Nanobody recognition of chemosensory protein 12

A phenylalanine on a helix marked the site, an aromatic ring on a surface rich in charged and polar side chains. It belonged to the target, chemosensory protein 12 from Cimicomorpha, against which a series of nanobody variants was ranked. All structures and outcomes here were predictions, and none was checked by experiment.

The target sequence, possibly a single domain of the protein: MVWLLLCFLLFAAGRAEDMTQEDMEFYTRVFEEVDPDFILDNERILTSYLKCFYSEIECNAHAEVVKKSIPNVLATVCGRCSDKQKGIFKYSLNKFIPAHPKDWERILSIYDPTGEAWPKVKEFIES

The starting nanobody: QVQLVESGGGLVQPGGSLRLSCVASGFTTLEFLNADHGWFRQAPGKEREGLSLIEGLPPSSTSYSDSVKGRFTISRDNAKNTVYLQMNSLKPEDTAVYYCVAILDLDFGRYEYWGQGTQVTVSS

Residues were numbered sequentially along each chain, with no antibody scheme. At the start, the binder's CDR1 loop lay against that phenylalanine, target Phe38. CDR2 reached target Arg44, Ile45 and the loop around Glu58, while CDR3 met target Phe38 and Asn42 through Arg44. Each variant was made from and compared with the working design, the best up to that point.

The first design combined p.Leu57Asn and p.Phe108Asn. Binder Leu57 in CDR2 had rested on target Arg44 and Ile45, while Phe108 in CDR3 had no lasting partner. The pair was predicted to be neutral and was not kept. Asn57 only grazed target Arg44 and Ser48, so the leucine's packing seemed dispensable, unless the two replacements offset each other.

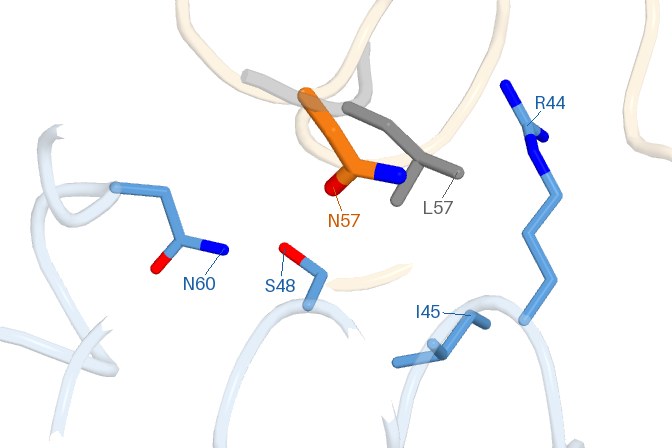
Replacement p.Leu57Asn near target Arg44, Ile45 and Ser48, with the old side chain gray, the new one orange and target residues blue. The close-ups each come from a single predicted structure, whose polar contacts are dashed; only those that persist from model to model count as bonds in the text.

In the next design, p.Glu31Gln altered a CDR1 residue lying on target Phe38, and p.Asp107Tyr altered one in CDR3. Binder Asp107 had leaned on target Asn42, hydrogen-bonded to it through its own backbone, and bonded to the backbone of target Glu43. The variant ranked lower. It could not be placed reliably on the target, leaving the cause open.

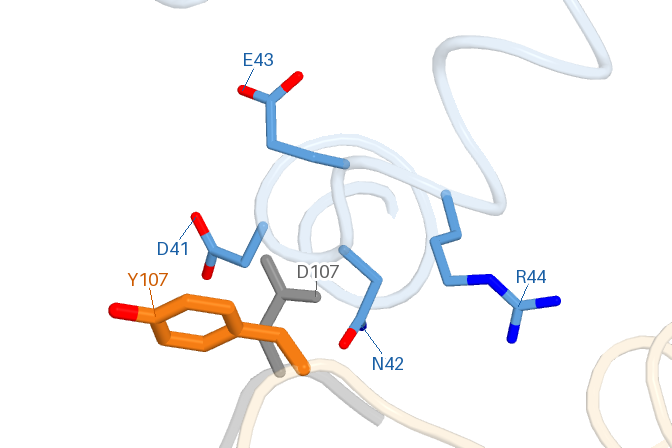
Replacement p.Asp107Tyr beside target Asp41, Asn42, Glu43 and Arg44.

Binder Pro58, which sat against target Glu58 and Asn60, was changed alone by p.Pro58Arg. Computed binding went down sharply, and no dependable binding mode emerged. A long, charged side chain may have been hard to fit so near the target's loop.

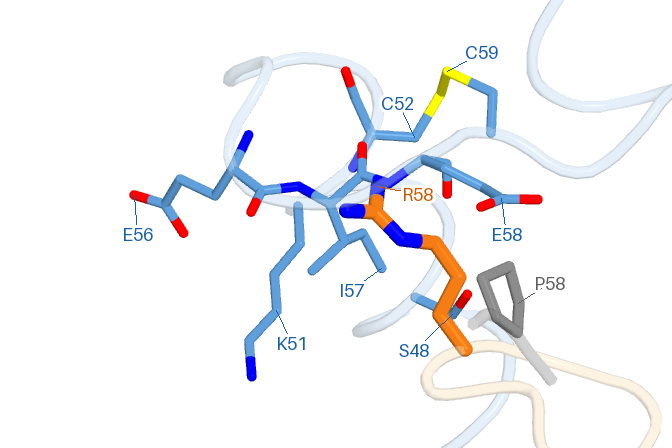
Replacement p.Pro58Arg, overlaid on the earlier pose near target Lys51, Ile57 and Glu58.

Another design joined p.Asn34Phe to p.Leu57Ile. Both old residues had touched target Ile45, with binder Asn34 also meeting target Phe38 and binder Leu57 meeting target Arg44. The result was far inferior by the score. Its placement was uncertain, and neither replacement could be blamed alone.

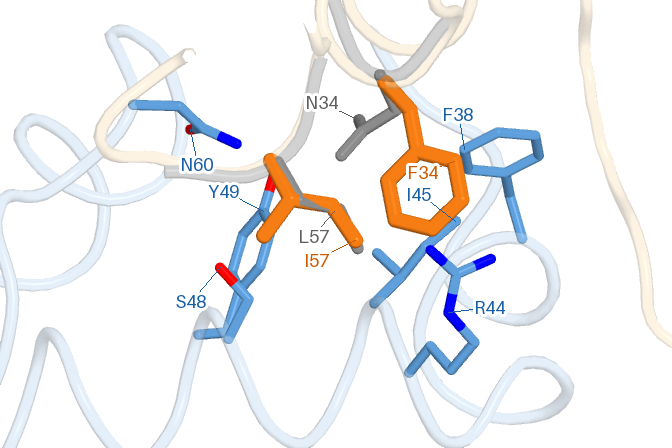
Replacements p.Asn34Phe and p.Leu57Ile, overlaid on the earlier pose near target Phe38, Arg44 and Ile45.

The single replacement p.Phe108Gln exchanged a binder ring that made no steady contact for a polar amide. This variant ranked far higher and became the working design. Gln108 found no regular partner either, and binder Pro58 lost touch with target Asn60, so the contacts did not explain the gain.

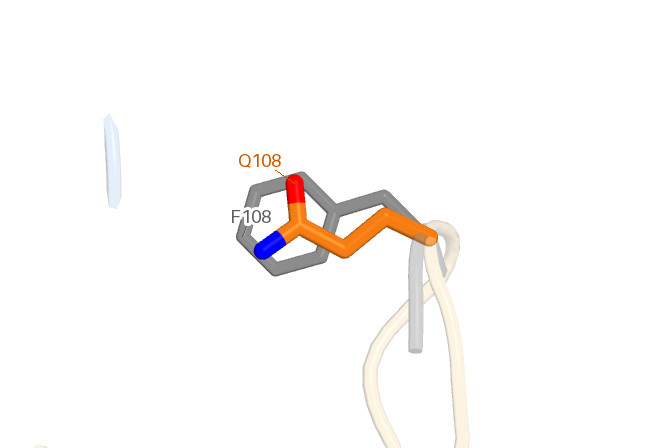
Replacement p.Phe108Gln, with no target residue close enough to be drawn.

Nearby, p.Leu106Gln and p.Asp107Asn were made together. Binder Leu106 had lain against target Phe38 and Asn42, and binder Asp107 had bonded to target Asn42 and Glu43. The pair was expected to reduce affinity greatly. Gln106 scarcely reached the leucine's partners, while Asn107 stayed against target Asn42 but bonded to the backbone of Asp41. Contacts in the other binder loops shifted too, suggesting that this part of CDR3 helped seat the whole nanobody.

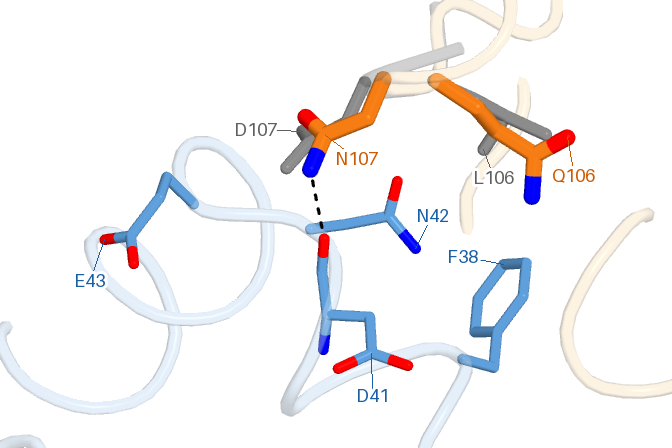
Replacements p.Leu106Gln and p.Asp107Asn near target Phe38, Asp41 and Asn42, with the old binder overlaid on the new pose.

With p.Leu106Ser, the leucine on target Phe38 and Asn42 was changed alone. The design ranked far lower. Ser106 hydrogen-bonded to target Asn42 but left Phe38, and the binder elsewhere lost packing on target Ile39, Ile45 and Glu58. New hydrogen bonds, including ones to target Tyr49 and Asn60, apparently could not make up for the lost nonpolar contact.

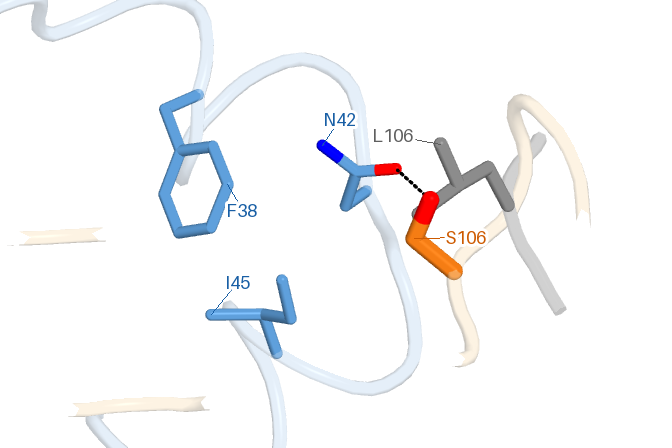
Replacement p.Leu106Ser beside target Phe38, Asn42 and Ile45.

A further design paired p.Leu33His, at a CDR1 residue touching target Asn60, with p.Asp107Tyr, at the aspartate bonded to target Asn42 and Glu43. It was predicted to be strongly deleterious and gave no trustworthy complex. Both designs containing Tyr107 had thus lost ground, which cast suspicion on the bulky ring without isolating it.

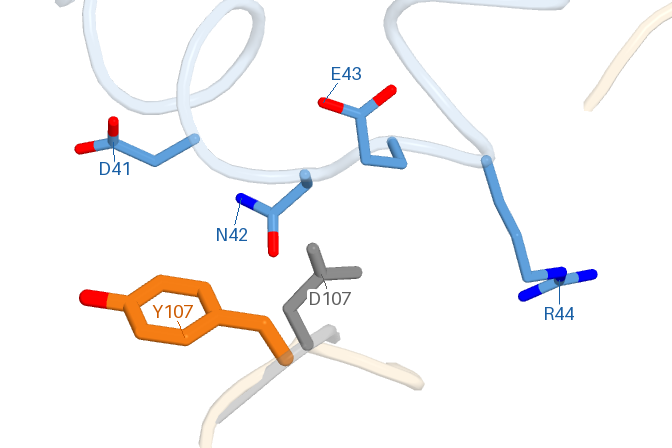
Replacement p.Asp107Tyr, overlaid on the earlier pose near target Asn42, Glu43 and Arg44.

The same aspartate, with its bonds to target Asn42 and Glu43, was the only residue altered by p.Asp107Thr. Computed binding fell steeply. Yet Thr107 retained hydrogen bonds to both and added one to the backbone of target Asp41. The carboxylate itself may have mattered, since negative charge suits the exposed backbone amides at the start of a helix.

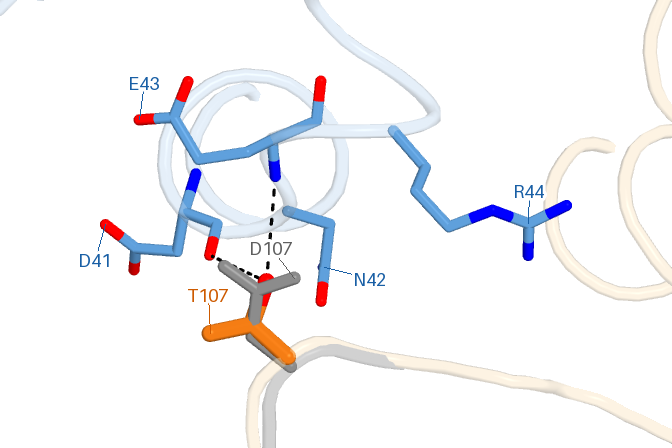
Replacement p.Asp107Thr beside target Asp41, Asn42 and Glu43.

Next came p.Asn34Phe with p.Pro58Ser. Binder Asn34 had contacted target Phe38 and Ile45, and the proline had contacted target Glu58. The combination ranked lower, although Phe34 nestled among target Phe38, Ile39, Ile45 and Tyr49. Ser58 had no stable partner, and the salt bridge from binder Asp105 to target Arg44 disappeared.

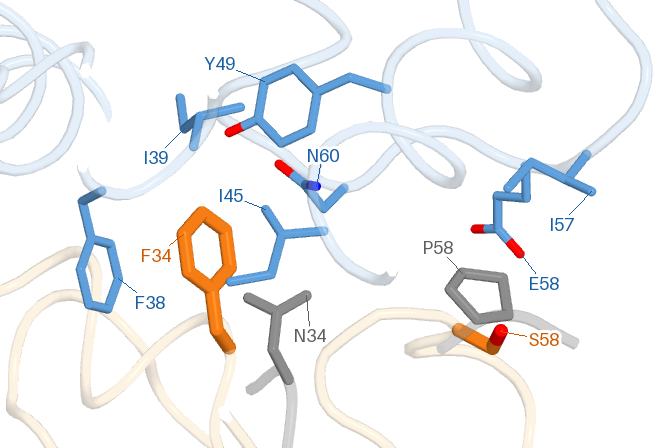
Replacements p.Asn34Phe and p.Pro58Ser with target Phe38, Ile45, Tyr49 and Glu58.

On its own, p.Pro58Ser again removed the proline from target Glu58. It was predicted to be beneficial and joined Gln108 in the working design. Ser58 still lacked a steady contact and the salt bridge was again lost, but binder Leu33 gained target Ala61 and His62, and binder Asn34 hydrogen-bonded to target Tyr49. A more flexible CDR2 may have let CDR1 settle. The comparison also identified Phe34 as the liability in the preceding design, despite its broader packing.

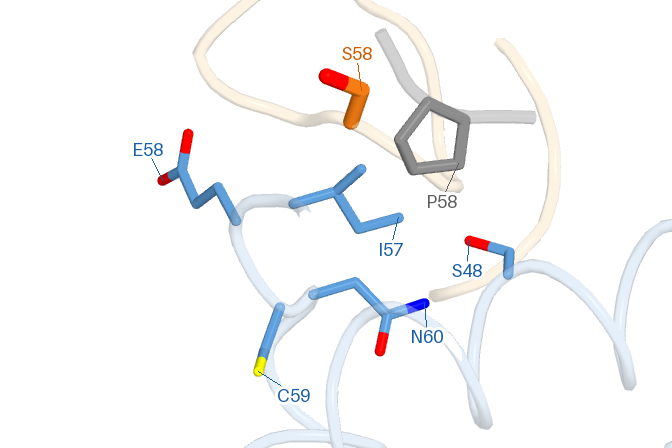
Replacement p.Pro58Ser beside target Ile57, Glu58 and Asn60.

The replacements p.Glu31Val and p.Leu57Ala shortened a glutamate on target Phe38 and a leucine on target Arg44, Ile45 and Ser48. The ranking was about the same, and the working design stood. Val31 kept the contact with the ring, though binder Leu106 lost its own. Ala57 only brushed the target, while binder Ser58 engaged target Ile57 and Glu58 and binder Asp36 formed a salt bridge with target Arg44. Gains and losses may have balanced.

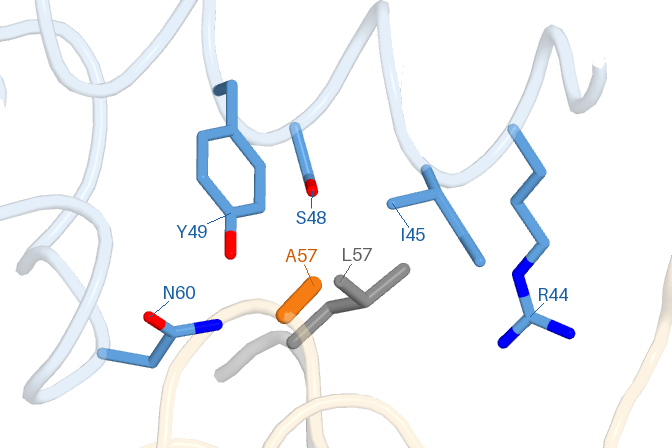
Replacement p.Leu57Ala near target Arg44, Ile45, Ser48 and Asn60.

The leucine against target Arg44, Ile45 and Ser48 was then changed by p.Leu57Lys. This design was far inferior by the score, with no reliably modelled arrangement. A long cationic side chain next to target Arg44 was a plausible cause.

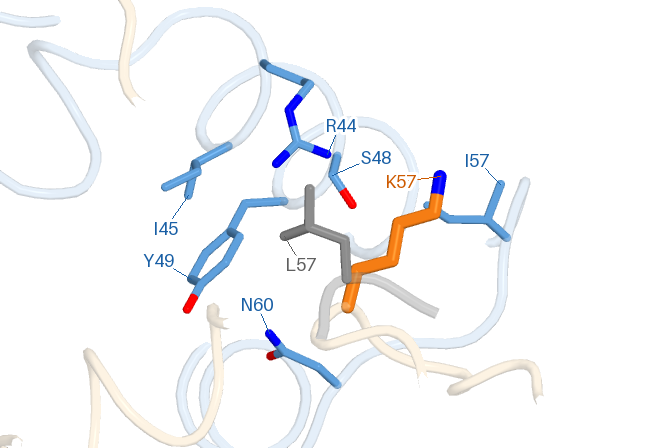
Replacement p.Leu57Lys, overlaid on the earlier pose near target Arg44, Ile45 and Ser48.

Farther along CDR2, p.Ser60Arg replaced a serine hydrogen-bonded to target Glu58. Computed binding went down by a wide margin. Arg60 made a salt bridge with that glutamate and bonded to the backbone of target Cys59, but CDR1 gave up its recently gained contacts with target Tyr49, Ala61 and His62. Accommodating the arginine probably shifted the binder at CDR1's expense.

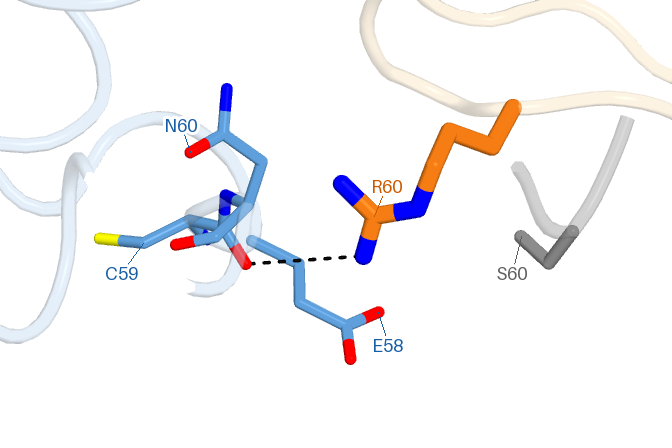
Replacement p.Ser60Arg near target Glu58, Cys59 and Asn60, with the old binder overlaid on the new pose.

In another pairing, p.Leu57Ser removed the leucine from target Arg44, Ile45 and Ser48, and p.Asp105Gln replaced a CDR3 aspartate that by now hardly reached target Arg44. Together they were expected to enhance affinity, and both entered the working design. Gln105 lay against the arginine, Ser57 made only glancing contacts, and binder Ser58 met target Ile57 and bonded to the backbone of target Glu58. As with alanine, a small residue at binder position 57 seemed to let the loops approach, though the credit could not be divided between the replacements.

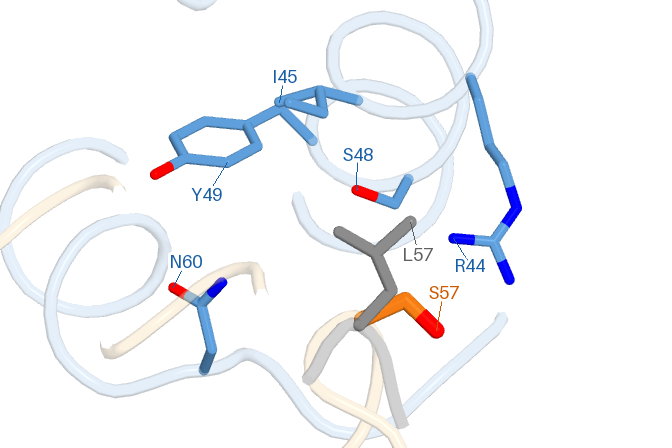
Replacement p.Leu57Ser near target Arg44, Ser48 and Asn60.

Binder Leu106, still on target Phe38 and Asn42, then underwent p.Leu106Gln alone. The variant ranked lower. Gln106 held on to Asn42 but not Phe38, which again suggested that this position needed a nonpolar side chain facing the ring.

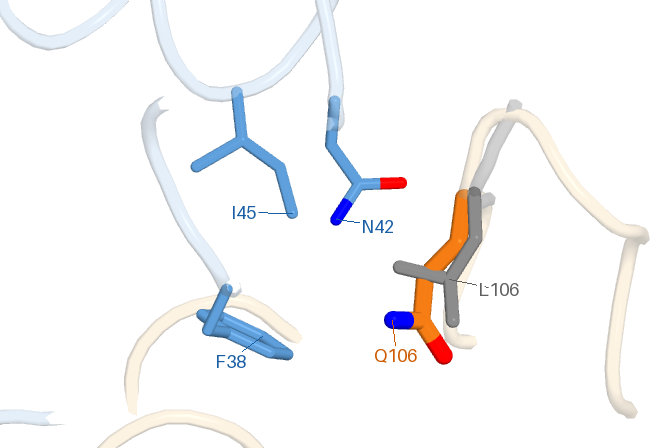
Replacement p.Leu106Gln beside target Phe38, Asn42 and Ile45.

In CDR1, p.Thr28Arg and p.Leu30Trp enlarged a threonine that skimmed target Glu33 and a leucine that touched target Phe38 and His62. The pair was predicted to be deleterious. Arg28 found no lasting partner, and Trp30 spread over target Glu33, Val34, Asp35 and Phe38 but left His62. Hydrogen bonds from binder Thr29 to target Glu33 and from binder Ser58 to target Glu58 were lost, perhaps the price of fitting the added bulk.

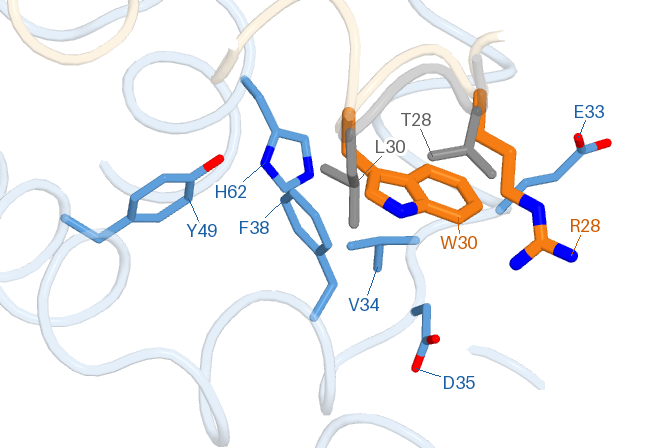
Replacements p.Thr28Arg and p.Leu30Trp with target Glu33, Val34, Phe38 and His62.

The design carrying p.Glu31Gly and p.Leu106Glu changed two binder residues that flanked target Phe38, the leucine also touching target Asn42. It ranked far lower and yielded no convincing complex. Lost packing around the ring was a likely reason, though the two effects were not separated.

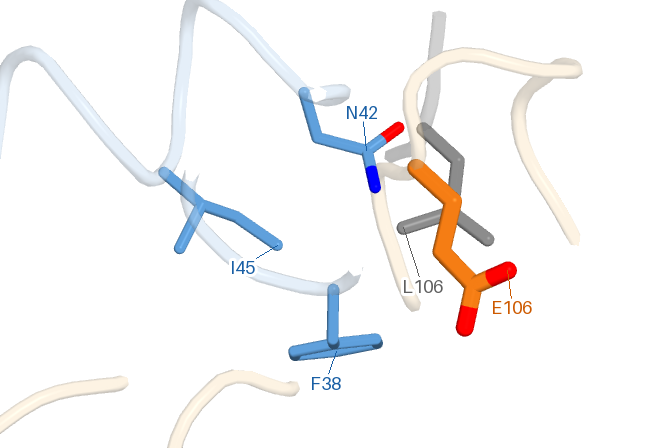
Replacement p.Leu106Glu, overlaid on the earlier pose near target Phe38, Asn42 and Ile45.

The best design overall carried p.Leu57Ser, p.Pro58Ser, p.Asp105Gln and p.Phe108Gln. It ranked far higher than the start, and its interface was predicted with confidence.

Its sequence: QVQLVESGGGLVQPGGSLRLSCVASGFTTLEFLNADHGWFRQAPGKEREGLSLIEGSSPSSTSYSDSVKGRFTISRDNAKNTVYLQMNSLKPEDTAVYYCVAILQLDQGRYEYWGQGTQVTVSS

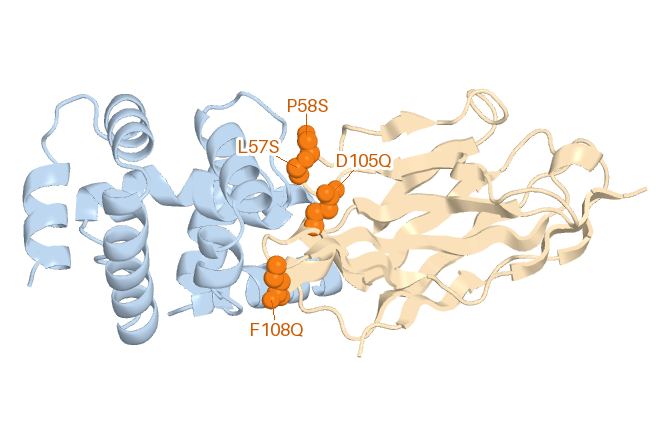
The whole final complex, with the target pale blue, the binder pale orange and the side chains that differ from the start as orange spheres.

The predictions favored a binder that surrounded target Phe38 with moderately sized side chains: Leu30, Glu31, Asn34 and especially the nonpolar Leu106. Binder position 31 accepted valine in one pairing, whereas position 34 did better with an amide able to bond to target Tyr49 than with a ring. Aspartate was preferred at binder position 107, against target Asn42 and Glu43. In CDR2, serines at 57, 58 and 60 suited the target loop from Ile57 to Asn60. Target Arg44 was met by binder Asp36 and Gln105, and glutamine was favored over phenylalanine at binder position 108 for no reason visible in the contacts.

The predictions disfavored long cationic side chains at binder positions 57, 58 and 60, polar ones at 106, loss of the carboxylate at 107 and, less certainly, added bulk at 28 and 30. An extra hydrogen bond, salt bridge or aromatic contact was no assurance of a higher rank when other parts of the interface gave way.